Interviewer: One leucine, next to last in the target's chain, has binder side chains crowded around it. What are we looking at?

Designer: An OmpR/PhoB-type domain-containing protein from Burkholderiales, paired with a nanobody. Every structure and outcome here is a computed prediction, with no laboratory measurement behind it.

Interviewer: The target reads: MRLPPTEHRLLAVLVVNASKVRTTPELLRMVWGPNQADNTHYLRIYIGRLKHKLKENPAQPQYLITETCVGYRFELP

The starting nanobody, numbered sequentially, reads: EVQLVESGGGLVQPGGSLRLSCAASGSTFGVIYTAWYRQAPGKGRELVAGIVDGIETIYADSVKGRFTISRDNAKNTLYLQMNSLRPEDTAVYYCAFLIDDEYYYAIRPYWGQGTLVTVSS

The two are predicted to dock like this:
Amino acid sequence: MRLPPTEHRLLAVLVVNASKVRTTPELLRMVWGPNQADNTHYLRIYIGRLKHKLKENPAQPQYLITETCVGYRFELP
Amino acid sequence: EVQLVESGGGLVQPGGSLRLSCAASGSTFGVIYTAWYRQAPGKGRELVAGIVDGIETIYADSVKGRFTISRDNAKNTLYLQMNSLRPEDTAVYYCAFLIDDEYYYAIRPYWGQGTLVTVSS
């Protein structure tokens, strides 16, 4: 498997709601459980790992889109 | 280069069933994500079902329990079994593969041309 379990879970959560923004609290809850809402920096780290594995261009991301101050969404262009 | 060809669409009555196929030609080595999307007239494309990392199946809430996605690696074909069809399932259905293509040193999405499903009495 190319993805470690946490990265796999994060990608699955994002793709099931493709084109819709998932808020940071939603993602933290869905991936790490209900008591992890304060781990925003870990979410950013795992998003960064996924972007690296998806070979995202930081200047022009195509698949994992940051919605500043809100969360993230997945696109399949 | 990968080409995807959908088939199996058609006209069906509510409550009926259809099985969509998406035959992939070319190398699908490095597939990360395979999925069916659909687009109804006047609407955007929406996810129907997907297979993440070749292992986890995911479904839109509107189709859970009625649709089943599967892949036959030997035939290089992605399937969507659609049961208990409803008029709101009417759309053009597209298959998509997201591939880590070593030849291009890039992650690349590939889409089929679509197959029409009409659910009408």
């Amino acid at each position: 498997m190319r993805l470690p379990p946490t990265e796999h879970r994060l990608l699955a959560v994002l793709v099931v709601n493709a084109s819709k923004v998932r808020t940071t609290p939603e993602l933290l809850r869905m991936v790490w459980g209900p008591n992890q809402a304060d781990n925003t920096h870990y979410l950013r780290i795992y998003i960064g790992r996924l972007k690296h594995k998806l070979k995202e261009n930081p200047a022009q991301p195509q698949y994992l889109i940051t919605e500043t101050c809100v969360g993230y969404r997945f696109e399949l262009p | 280069e990968v080409q995807l060809v959908e088939s199996g669409g058609g006209l069906v009555q509510p409550g009926g069933s259809l099985r969509l196929s998406c035959a992939a030609s070319g190398s699908t080595f490095g597939v990360i994500y395979t999925a069916w999307y659909r687009q109804a007239p006047g609407k955007g494309r929406e996810l129907v079902a997907g297979i993440v990392d070749g292992i986890e199946t995911i479904y839109a809430d509107s189709v859970k329990g009625r649709f089943t996605i599967s892949r036959d690696n030997a035939k290089n074909t992605l399937y969507l079994q659609m049961n208990s069809l409803r008029p709101e399932d009417t759309a053009v259905y597209y298959c998509a593969f997201l591939i880590d293509d070593e030849y291009y040193y890039a992650i690349r999405p590939y889409w089929g041309q679509g197959t029409l499903v009409t659910v009408s009495s």

How do they meet?

Designer: That leucine, L76, lies against the binder's Y33, Y37, L98, P109 and W111. CDR2 covers the target helix bearing H8, L11, A12, V15 and V16, while CDR3 reaches target L54, K55 and Y63.

Interviewer: What does D100→E + A106→Q do in CDR3?

Designer: It scores level with the start, which remains the incumbent. The salt bridge from position 100 to target K55 disappears and Q106 only grazes K53 and K55, so that bridge seems dispensable here.

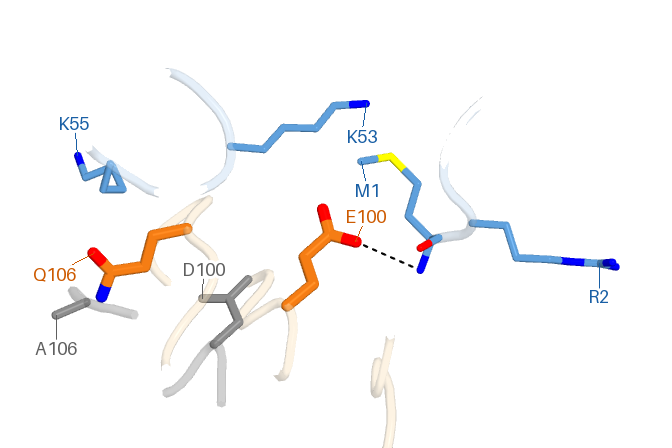
D100→E + A106→Q near target M1, R2, K53 and K55, with old side chains gray, new ones orange and target residues blue. Only one of the repeated predictions is pictured each time, with dashes for its possible hydrogen bonds; the text follows the consensus of the predictions, so the two can differ.

Interviewer: And L98→D + R108→S, in the same loop?

Designer: That candidate is predicted to bind far worse, and has no reliable pose. L98 lies against target Y63 and L76, whereas R108 hardly reaches Y63. Burying a charge in place of leucine is the likelier problem.

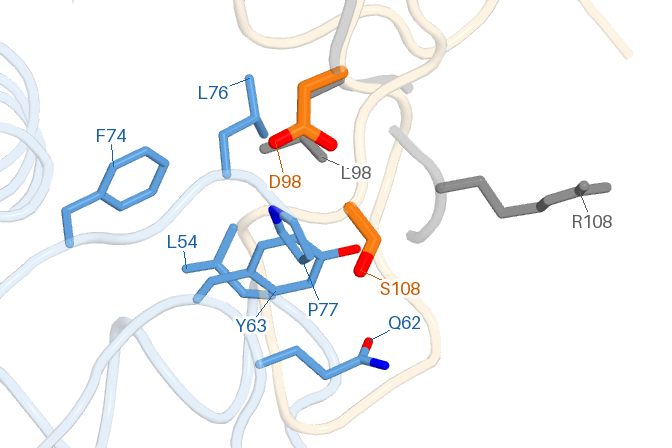
L98→D + R108→S laid onto the earlier pose, near target Y63, F74 and L76.

Interviewer: How about F29→D + V52→G, in CDR1 and CDR2?

Designer: It scores above the start and becomes the incumbent. Position 29 makes no lasting contact either way. Glycine gives up valine's packing on target H8, L11 and A12, and the binder shifts: its I32 meets L11, D53 hydrogen-bonds to H8, and L98 reaches F74. The new seating may explain the gain, though neither mutation is isolated.

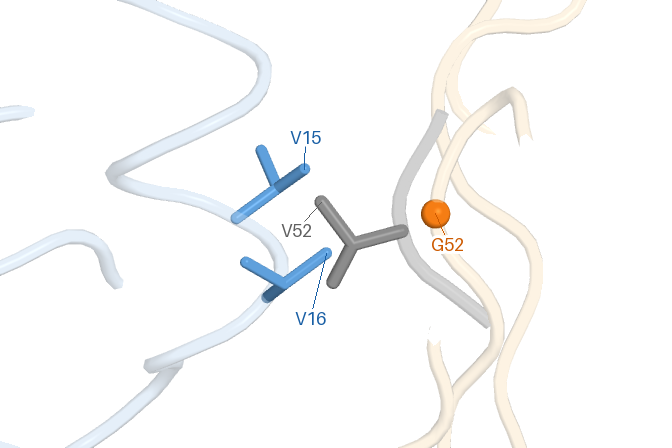
V52→G near target V15 and V16, with the old binder laid onto the new pose.

Interviewer: What comes of G52→V + Y105→G + A106→Y?

Designer: Affinity is expected to fall sharply. V52 returns to target H8, L11 and A12, while CDR3 loses Y105's packing on M1. The pose moves, separating binder I32 from L11, Y33 from F74 and D53 from H8, which plausibly accounts for the drop.

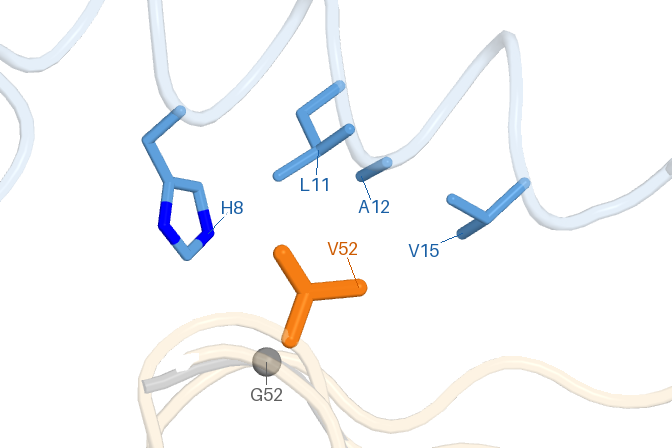
G52→V near target H8, L11, A12 and V15, with the old binder laid onto the new pose.

Interviewer: Take A106→Y + R108→I, both in CDR3.

Designer: Predicted binding is essentially unchanged, so the incumbent stays. Tyrosine covers target K53 as well as the K55 that alanine touches, and position 108 stays clear of the target. Extra contact need not bring a benefit.

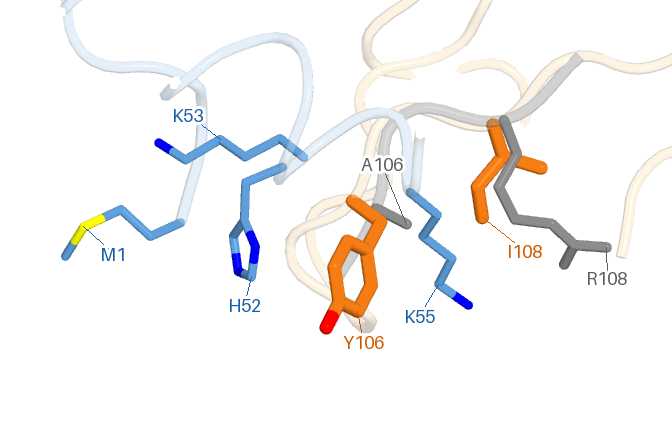
A106→Y + R108→I near target M1, H52, K53 and K55.

Interviewer: Where does D53→I + L98→I land?

Designer: Far below the incumbent, without a trustworthy pose. Isoleucine cannot supply D53's hydrogen bond to target H8, and its branching near the backbone may spoil L98's fit against F74. Either could be responsible.

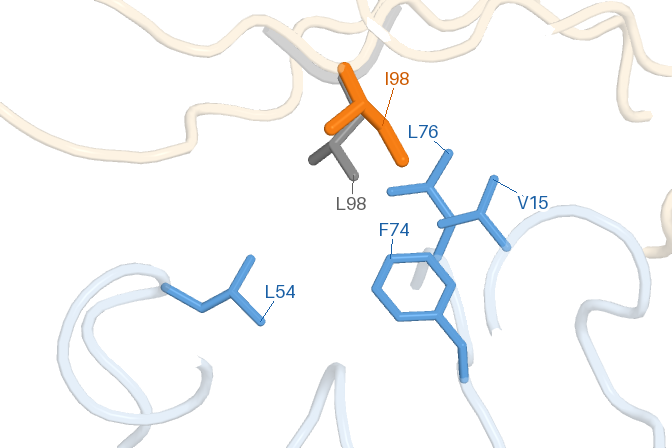
L98→I near target V15, L54, F74 and L76.

Interviewer: And G52→I + Y105→T?

Designer: It is predicted to bind much worse. I52 presses on target H8 and A12, and T105 lacks tyrosine's packing on M1. The binder moves again, losing the same links to L11, F74 and H8. Both displaced candidates enlarge 52 and shrink 105, so the causes remain entangled.

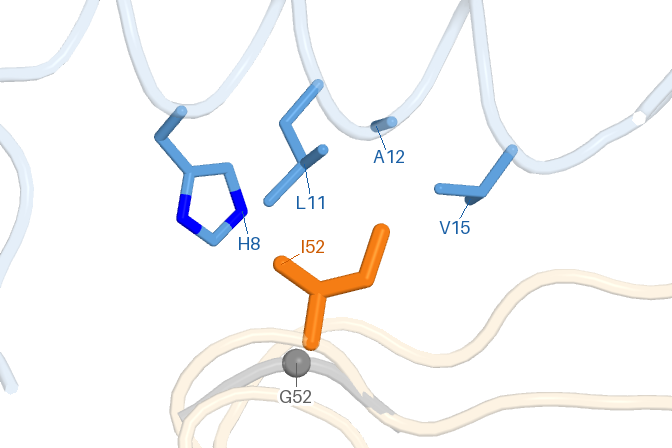
G52→I near target H8, L11, A12 and V15, with the old binder laid onto the new pose.

Interviewer: What about D53→G + I58→M, within CDR2?

Designer: It scores about even, and is not kept. The hydrogen bond to target H8 goes, while methionine extends isoleucine's V16 contact to N17 and A18. The effects may cancel, or both may be small.

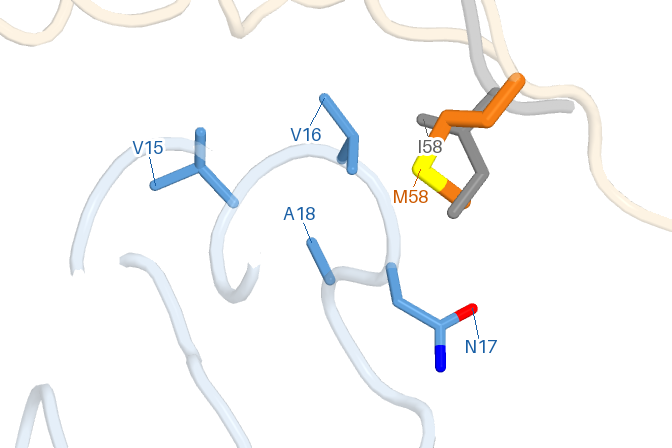
I58→M near target V15, V16, N17 and A18.

Interviewer: How does A96→M + L98→Y fare in CDR3?

Designer: The pair is expected to reduce affinity greatly. M96 packs against target L76, which alanine only brushes, and Y98 spreads beyond F74 to L11, V15 and L76. But the pose shifts, pulling binder Y33 off F74 and L76, and D53 off H8. The added bulk probably overfills this hydrophobic center.

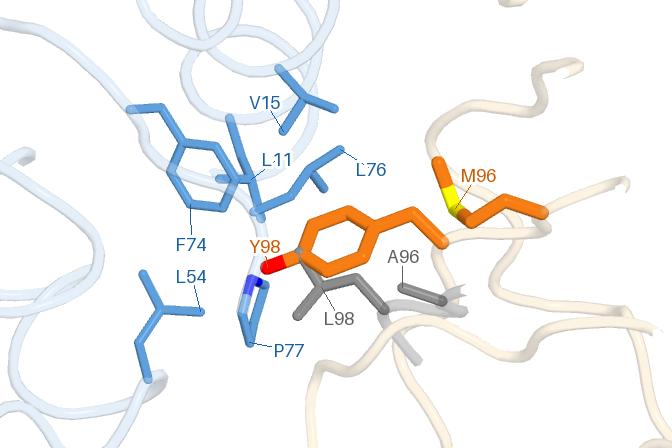
A96→M + L98→Y near target L11, V15, F74 and L76.

Interviewer: What happens with G52→V + I58→N + A106→Y?

Designer: This candidate is predicted to bind better and takes over as incumbent. V52 now rests on target A12, V15 and V16, farther along the helix. N58 keeps isoleucine's V16 contact and adds a hydrogen bond to its backbone, while Y106 stays on K55. The earlier candidate with V52 and Y106 lacks both N58 and Y105, so valine's fit apparently depends on its company.

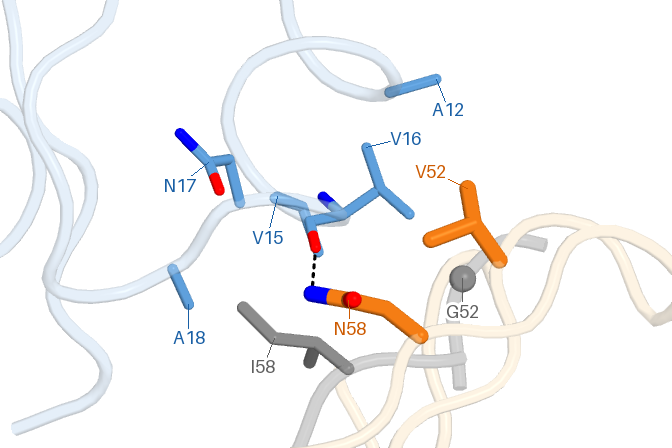
G52→V + I58→N near target A12, V15, V16, N17 and A18.

Interviewer: Consider I32→Q + E56→L + D100→S, one in each CDR.

Designer: They score below the incumbent. Q32 keeps target L11 and hydrogen-bonds to H8, but L56 loosens from V16. Serine abandons D100's hydrogen bonds to R2 and the L3 backbone, and binder E102 loses its salt bridge with R2. Releasing the target's N-terminus is a plausible cause.

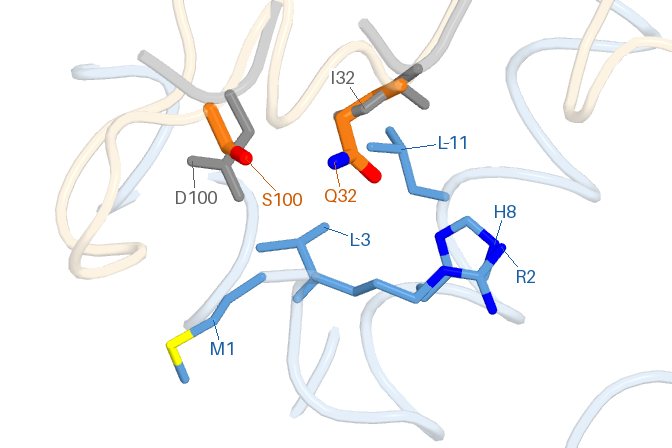
I32→Q + D100→S near target M1, R2, L3, H8 and L11.

Interviewer: And I55→V + Y104→T, in CDR2 and CDR3?

Designer: They are expected to enhance affinity, and both carry forward. Neither position touches the target consistently before or after, so the contacts offer no explanation.

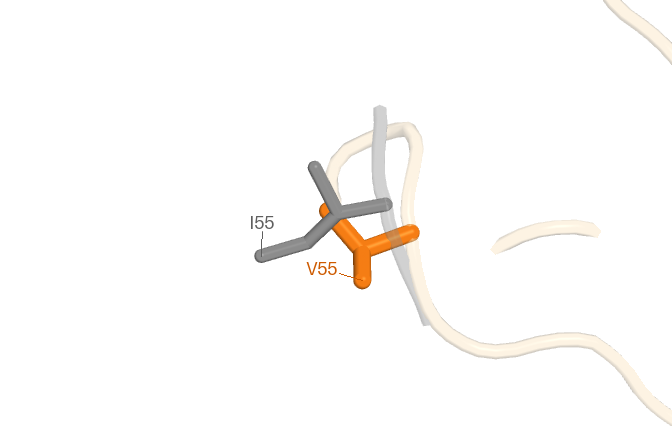
I55→V, with no target residue close enough to draw.

Interviewer: What does V31→A + Y105→G give?

Designer: No real change in predicted binding, so the incumbent holds. Position 31 in CDR1 is off the interface, and glycine gives up most of Y105's contact with target M1. That packing looks optional in this background.

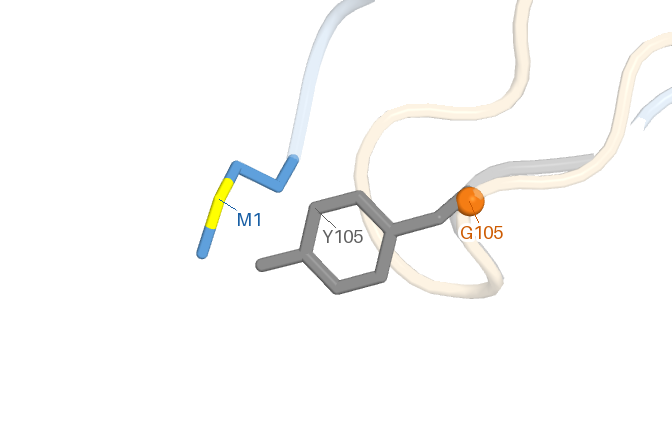
Y105→G near target M1.

Interviewer: And V31→A + R108→I?

Designer: It scores alongside the incumbent and is left behind. Neither position engages the target, with old or new side chains, which fits their tolerance.

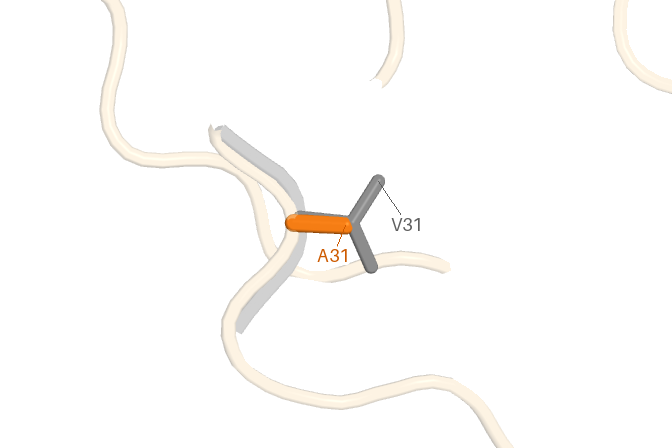
V31→A, with no target residue within drawing range.

Interviewer: How about D53→Y + E56→I + Y106→L?

Designer: That candidate is predicted to bind far worse. Y53 packs on target H8 and A12 without aspartate's hydrogen bond, I56 settles onto V16, and L106 keeps tyrosine's K53 and K55 contacts. Meanwhile binder I32 leaves H8 and N58 loses its V16 packing, suggesting that the altered CDR2 sits poorly on the helix.

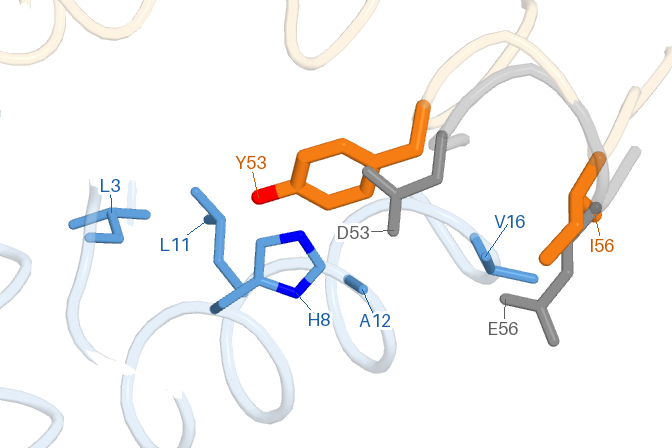
D53→Y + E56→I near target L3, H8, L11, A12 and V16.

Interviewer: What of G30→L + D53→P?

Designer: It scores below the incumbent. In CDR1, L30 lies against target R2, which glycine scarcely reaches, and binder E102 loses its salt bridge there. Proline lets go of H8, as does binder I32. Crowding at R2 or a stiffened CDR2 could each contribute.

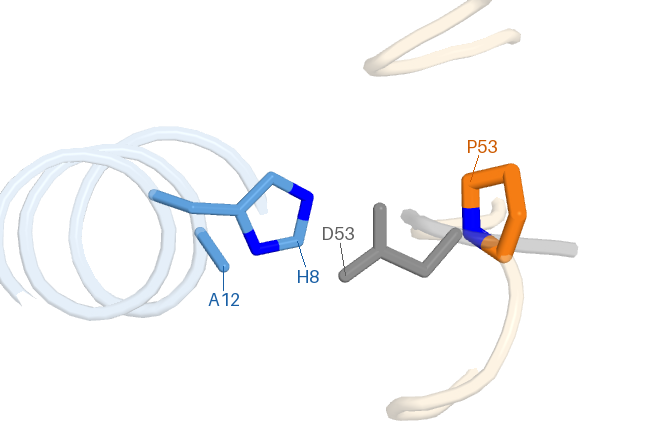
D53→P near target H8 and A12.

Interviewer: Which design comes out best overall?

Designer: The one carrying F29→D + I55→V + I58→N + Y104→T + A106→Y, with V52 restored. It is predicted to bind far better than the start, with moderate confidence in its interface.

Its sequence is: EVQLVESGGGLVQPGGSLRLSCAASGSTDGVIYTAWYRQAPGKGRELVAGIVDGVETNYADSVKGRFTISRDNAKNTLYLQMNSLRPEDTAVYYCAFLIDDEYTYYIRPYWGQGTLVTVSS

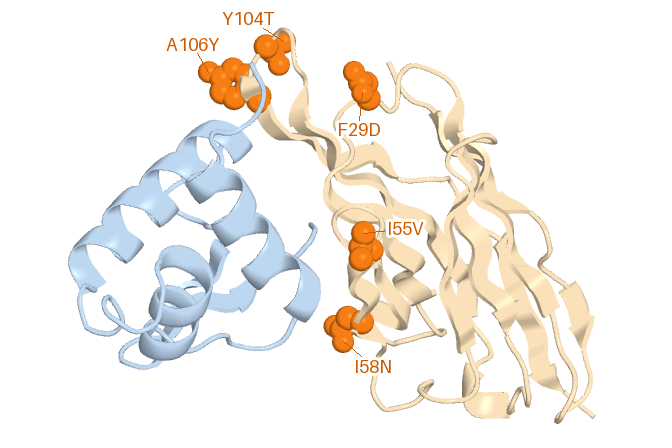
The final complex, with the target pale blue, the binder pale orange and side chains differing from the start as orange spheres.

Interviewer: So what does this target want from a binder?

Designer: The predictions favor a snug hydrophobic center. Binder Y33, Y37, P109 and W111 surround target L76, I107 lies against L3, K53 and L54, and L98 meets F74. Keep that leucine: every candidate with a charged, differently branched or larger replacement scores far lower, although each carries a second mutation.

Along the target helix, they favor nonpolar I32 and V52 for packing, with polar D53 and N58 hydrogen-bonding to H8 and the V16 backbone. At the target's N-terminus they favor acidic partners: binder D29 and E102 form salt bridges with R2, while D100 hydrogen-bonds to R2 and L3.

Binder positions 31, 106 and 108 look forgiving. The predictions argue against large hydrophobic residues or proline at 53, against disturbing the contacts around R2, and against adding bulk that gains local contact while unseating the rest of the binder.